The target is a Fido domain-containing protein from Bacillales.

Target sequence: MTRFLTEKEIIFLNALLIEKYTPGEQKGVKSPELLNSAVNRPKQSAFGQDAYPTLWLKAAALYASLCQNHPFHNANKRTGFAAMKQFLWLNGYRFAASEKEAEDYTVKVVTDKPSIEEIAMWIERWAEKR

Starting antibody Fv, numbered sequentially along each chain: VH: QVQLQESGPGLVKPSETLSLTCTVSGFSVTDRKWHWVRQAPGKGLEWLGVIYSSGYTEYNTPFTSRLTISVDTSKNQFSLKLSSVTAADTAVYYCARQEDKALLHWGQGTLVTVSS VL: EIVLTQSPDFQSVTPKEKVTITCRASQSVKESLHWYQQKPDQSPKLLIKHASESASGIPSRFSGSGSGTDFTLTINSLEAEDAATYYCQQYHSYPPTFGQGTKLEIK

Every structure and outcome here is a computer prediction, and nothing has been measured in a lab.

## Step 1: heavy Y52R and Q98S

Heavy Y52 rests against target E124 and R125, while heavy Q98 hydrogen bonds to target E128. With arginine and serine in their places, the design underperforms in silico. The arginine keeps both neighbors, but the serine loses its partner, and heavy K33 and S53 each lose a hydrogen bond to target E124. Either replacement could be responsible.

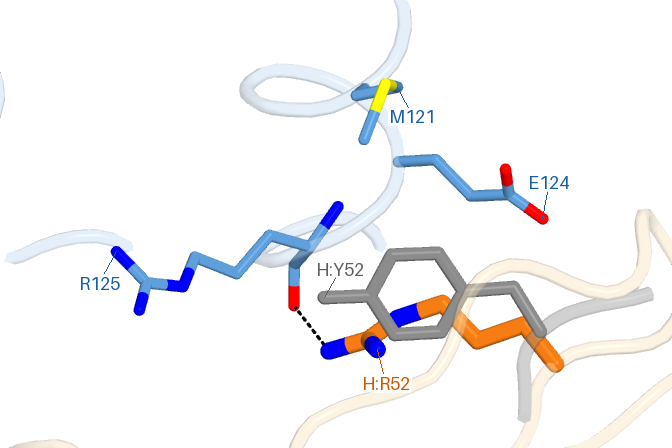
Heavy Y52R, with the old side chain in gray, the new one in orange, and target M121, E124 and R125 in blue. The close-ups each come from a single predicted structure, whose polar contacts are dashed; the text counts only contacts that most of the models share.

## Step 2: heavy Y52D

The same tyrosine, lying against target E124 and R125, now becomes aspartate. Computed binding goes down sharply, and the model cannot place the antibody with confidence. A short acid probably cannot cover the surface the ring does, and target E124 may repel it.

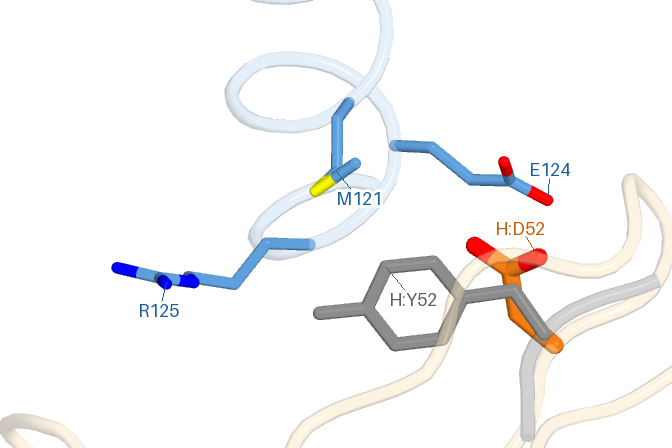
Heavy Y52D laid onto the earlier design's pose, beside target M121, E124 and R125.

## Step 3: heavy E58Y and light Y94Q

Heavy E58 forms a salt bridge with target R125, and light Y94 leans on target R125 and W126. Replacing both is predicted to be very damaging. No reliable complex emerges, perhaps because that arginine loses a charge partner and an aromatic neighbor at once.

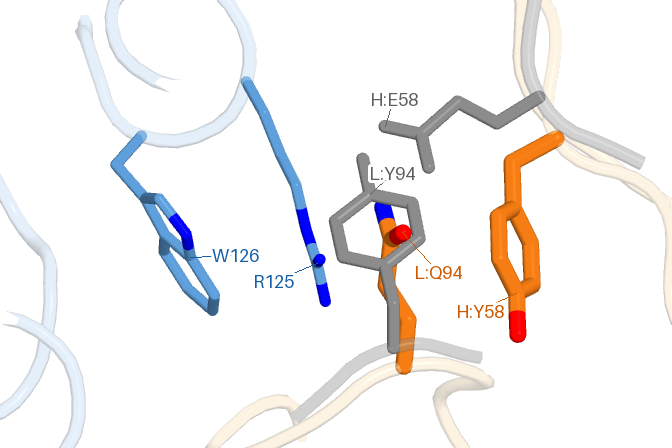
Light Y94Q and heavy E58Y with target R125 and W126.

## Step 4: heavy K101F

Heavy K101, in CDR-H3, touches target A96, W126 and E128, and hydrogen bonds to the backbone of that alanine. Phenylalanine is predicted to be tolerated, with no clear gain, so the start remains the running best. The ring gives up the side-chain bond but keeps the packing and a main-chain bond to target E128, suggesting that the lysine's amine is dispensable.

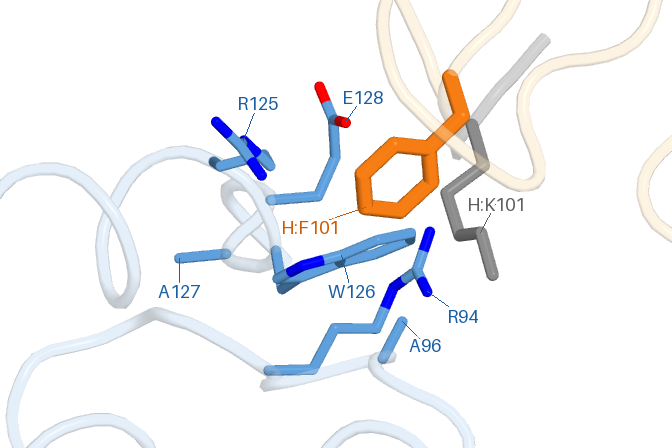
Heavy K101F among target R94, A96, W126 and E128.

## Step 5: heavy S54T and light Y94F

Heavy S54, which hydrogen bonds to target E124 through both backbone and side chain, gains a methyl group. Light Y94, against target R125 and W126, loses its hydroxyl. By the model, this variant is far less likely to bind. Its pose is too uncertain to read, and this step alone cannot separate the two replacements.

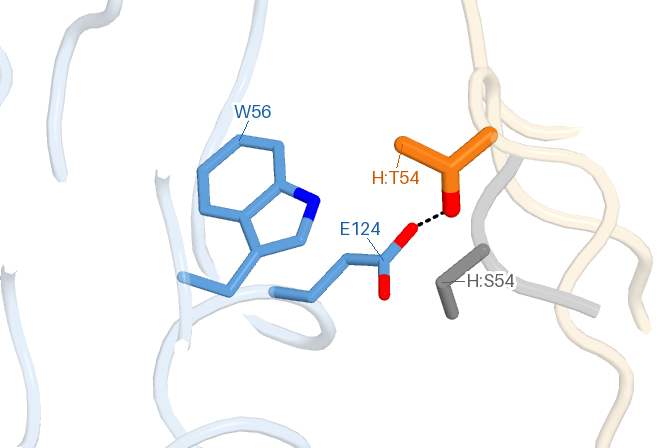
Heavy S54T near target W56 and E124.

## Step 6: light Y94E

Glutamate replaces the CDR-L3 ring that lies against target R125 and W126. This is predicted to weaken binding greatly, leaving no dependable pose. An acid might seem a natural partner for arginine, but the site appears to need a broad packing surface more.

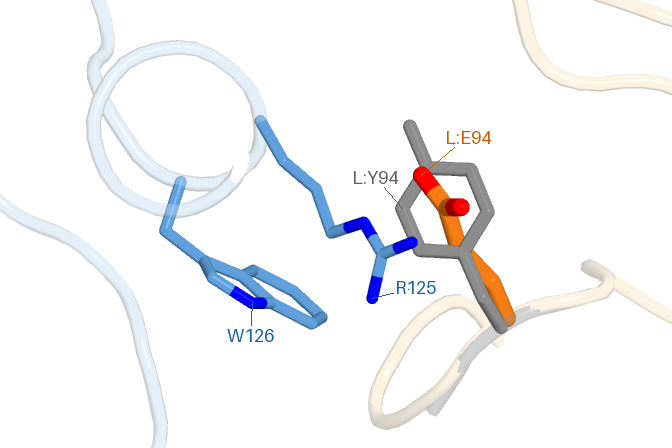
Light Y94E laid onto the earlier design's pose, with target R125 and W126.

## Step 7: heavy R32Y

Heavy R32, in CDR-H1, sits against target K129, bringing two positive charges together. With tyrosine there, computed binding holds about level, and the replacement is not kept. The ring only grazes the lysine, so any relief from repulsion may be offset by lost packing.

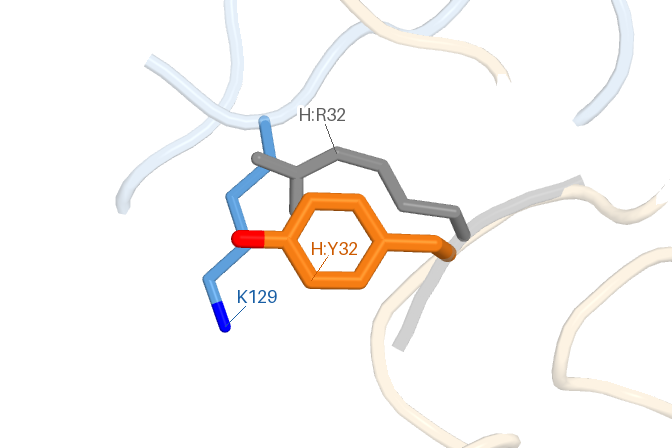
Heavy R32Y beside target K129.

## Step 8: heavy E99H

Heavy E99, in CDR-H3, makes only glancing contact with target E128. Histidine performs about the same in silico, leaving the running best unchanged. Its contact is just as faint, which suggests that this position contributes little directly.

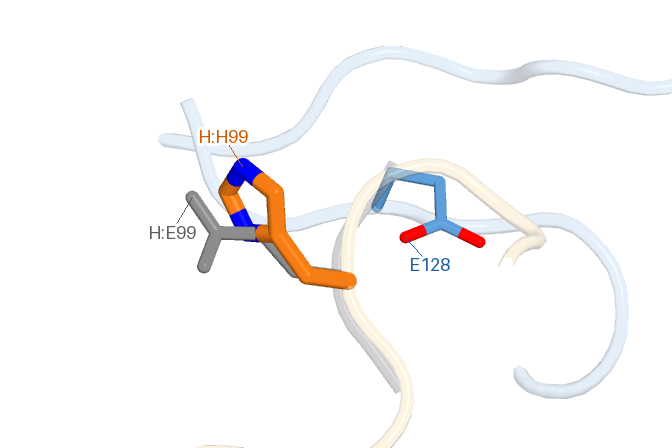
Heavy E99H near target E128.

## Step 9: heavy Y56S

Heavy Y56, in CDR-H2, lies against M121 on a target helix. Shrinking it to serine is predicted to strengthen binding, and this variant becomes the running best. Serine still touches target M121, and light Y91 now meets target W126. Removing the bulky ring may let the antibody settle more comfortably.

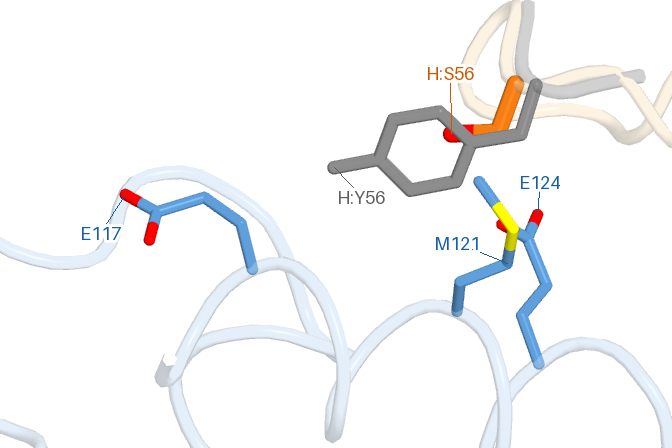
Heavy Y56S with target E117, M121 and E124.

## Step 10: heavy Y52N and light Y91L

Two tyrosines change: heavy Y52, against target E124 and R125, and light Y91, against target W126. The pair underperforms the running best by a wide margin in silico. The asparagine no longer reaches target R125, the leucine hardly meets target W126, and heavy K33 loses its bond to the target R125 backbone. A new bond from heavy S56 to target E124 apparently cannot compensate.

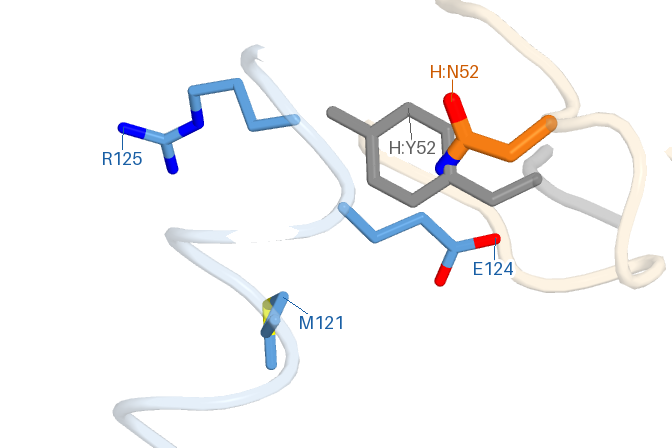
Heavy Y52N beside target M121, E124 and R125.

## Step 11: heavy Y52N

This time the only replacement is asparagine for the ring covering target E124 and R125. Computed binding again goes down steeply. The packing against target R125 disappears, as does the bond from heavy K33 to that residue's backbone. Heavy Y52N is thus enough for a large loss, leaving the effect of light Y91L unknown. Every variant tried at heavy position 52 fits a need for the tyrosine's broad, flat face.

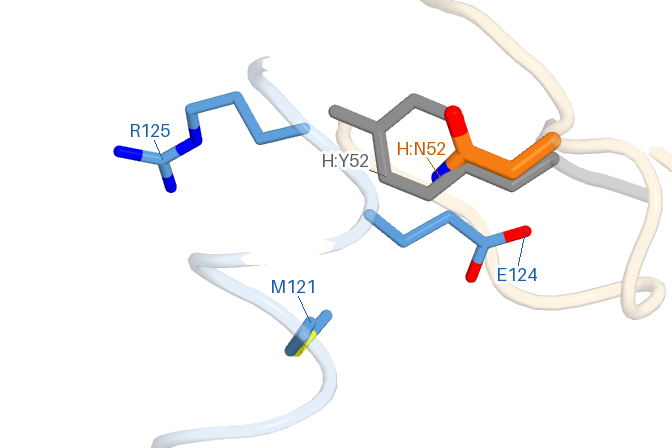
Heavy Y52N with target M121, E124 and R125.

## Step 12: light Y94F

In the running best, light Y94 rests on target R125. Removing its hydroxyl is predicted to be advantageous, and the replacement is carried forward with heavy Y56S. Phenylalanine touches the same arginine, so the contacts do not explain the gain. The result points to heavy S54T as the likelier problem in step 5, although that design still had heavy Y56.

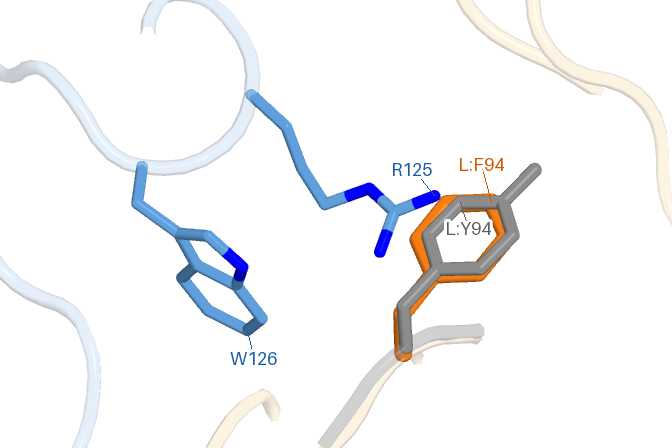
Light Y94F next to target R125 and W126.

## Step 13: heavy K33M

Heavy K33, in CDR-H1, hydrogen bonds to the backbone of target E124, R125 and A127, where a helix ends. With methionine, the design is much less likely to bind, by the model, and has no convincing docked arrangement. Backbone carbonyls left exposed at a helix end suit a positive amine. Methionine has a similar length but no such group, which probably explains the loss.

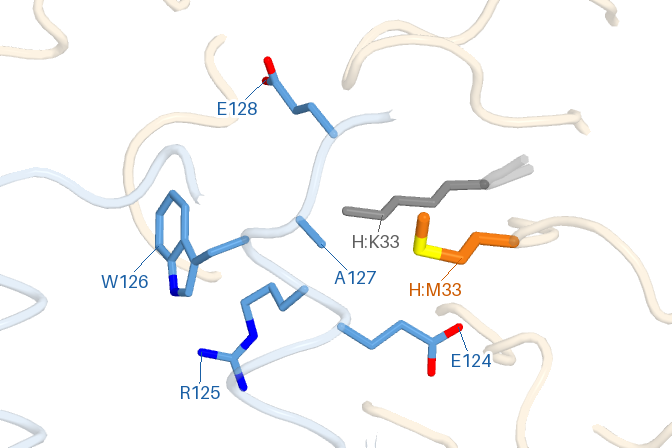
Heavy K33M with target residues E124 through E128.

## Step 14: heavy E58D

Heavy E58, in CDR-H2, now touches target M121 as well as pairing with target R125. Shortening it to aspartate is predicted to weaken binding. The salt bridge survives but the methionine contact goes, so reach seems to matter alongside charge.

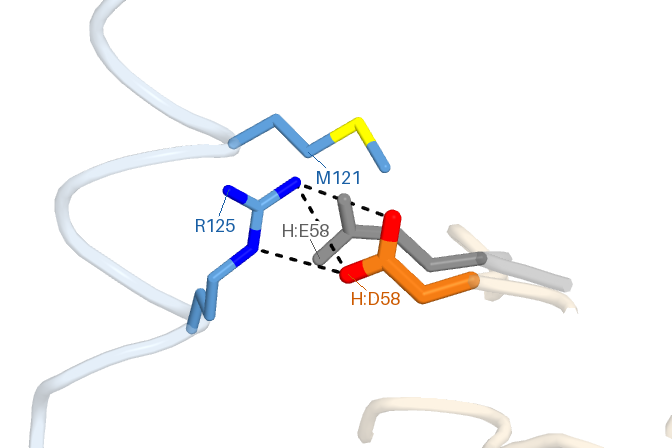
Heavy E58D with target M121 and R125.

## Step 15: heavy D100R and light K30G

Heavy D100 forms a salt bridge with target R94 and bonds through its backbone to target E128. Light K30, in CDR-L1, has no consistent target partner. The double replacement outperforms the running best in silico and takes its place.

The new arginine lies against target E128, close to the like charge of target R94, while the glycine makes no lasting contact. Heavy D31 gains a salt bridge with target K129 and heavy K101 gains packing against target A96, but heavy Q98 and K101 lose their bonds to target E128. These mixed changes offer no clear explanation, and neither replacement can be credited alone.

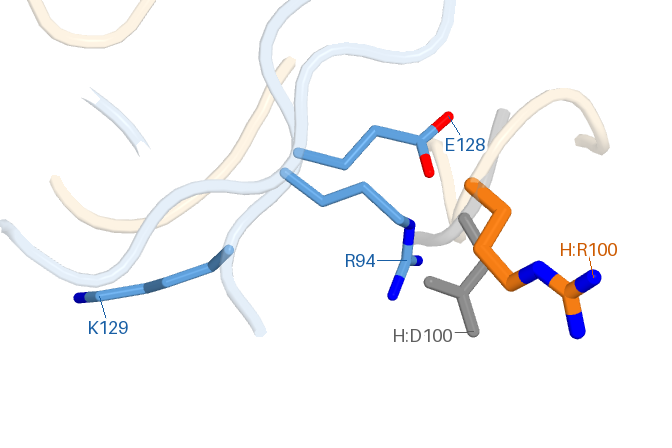
Heavy D100R among target R94, E128 and K129.

## Step 16: heavy S56R and light S93T

Heavy S56 contacts target M121, and light S93 just brushes target W126. Together, arginine and threonine are predicted to be severely damaging, and neither is kept. Both contacts persist, but heavy S53 loses its backbone bond to target E124. Crowding at heavy position 56 would fit serine's advantage over tyrosine, though the threonine may contribute too.

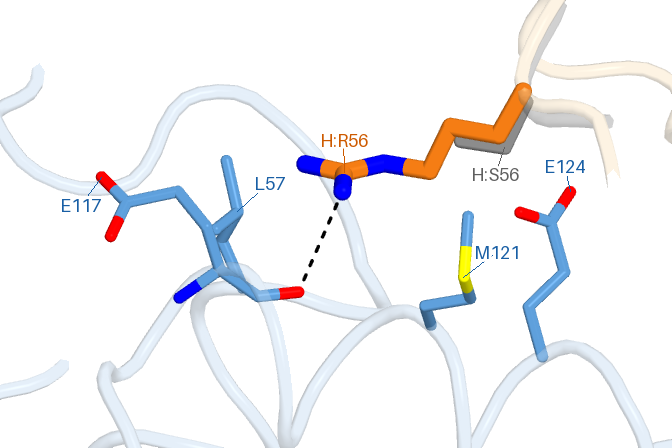
Heavy S56R near target L57, E117, M121 and E124.

## The overall best design

The design from step 15 carries heavy Y56S and D100R with light K30G and Y94F. By the model, it is far more likely to bind than the start, and its interface is predicted with confidence.

Final sequence: VH: QVQLQESGPGLVKPSETLSLTCTVSGFSVTDRKWHWVRQAPGKGLEWLGVIYSSGSTEYNTPFTSRLTISVDTSKNQFSLKLSSVTAADTAVYYCARQERKALLHWGQGTLVTVSS VL: EIVLTQSPDFQSVTPKEKVTITCRASQSVGESLHWYQQKPDQSPKLLIKHASESASGIPSRFSGSGSGTDFTLTINSLEAEDAATYYCQQYHSFPPTFGQGTKLEIK

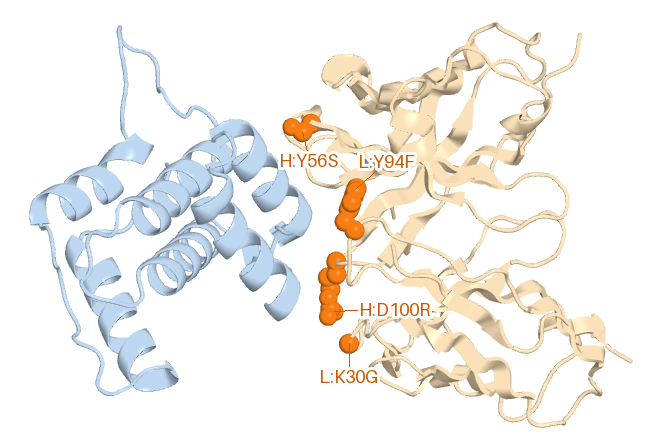
The whole final complex, with the target in pale blue, the binder in pale orange, and side chains that differ from the start as orange spheres.

## What this target wants

The predictions favor a binder built around the target helix spanning M121 to W126. A lysine at heavy 33 caps the exposed backbone at the helix end, while heavy S53 and S54 supply hydrogen bonds to target E124. Target R125 is best surrounded by tyrosine at heavy 52, phenylalanine at light 94, and a glutamate at heavy 58 long enough to reach target M121 as well. A small serine is preferred at heavy 56, and light Y91 adds a ring against target W126.

There appears to be more freedom at heavy 32, 99 and 101, where the last can pack with either lysine or phenylalanine. The salt bridge from heavy 100 to target R94 is also dispensable, at least alongside light K30G.

The predictions argue against trading the rings at heavy 52 or light 94 for charged or small polar side chains, removing the amine at heavy 33, or shortening heavy 58. Extra bulk at heavy 54 and 56 also looks risky, though that evidence comes partly from paired replacements.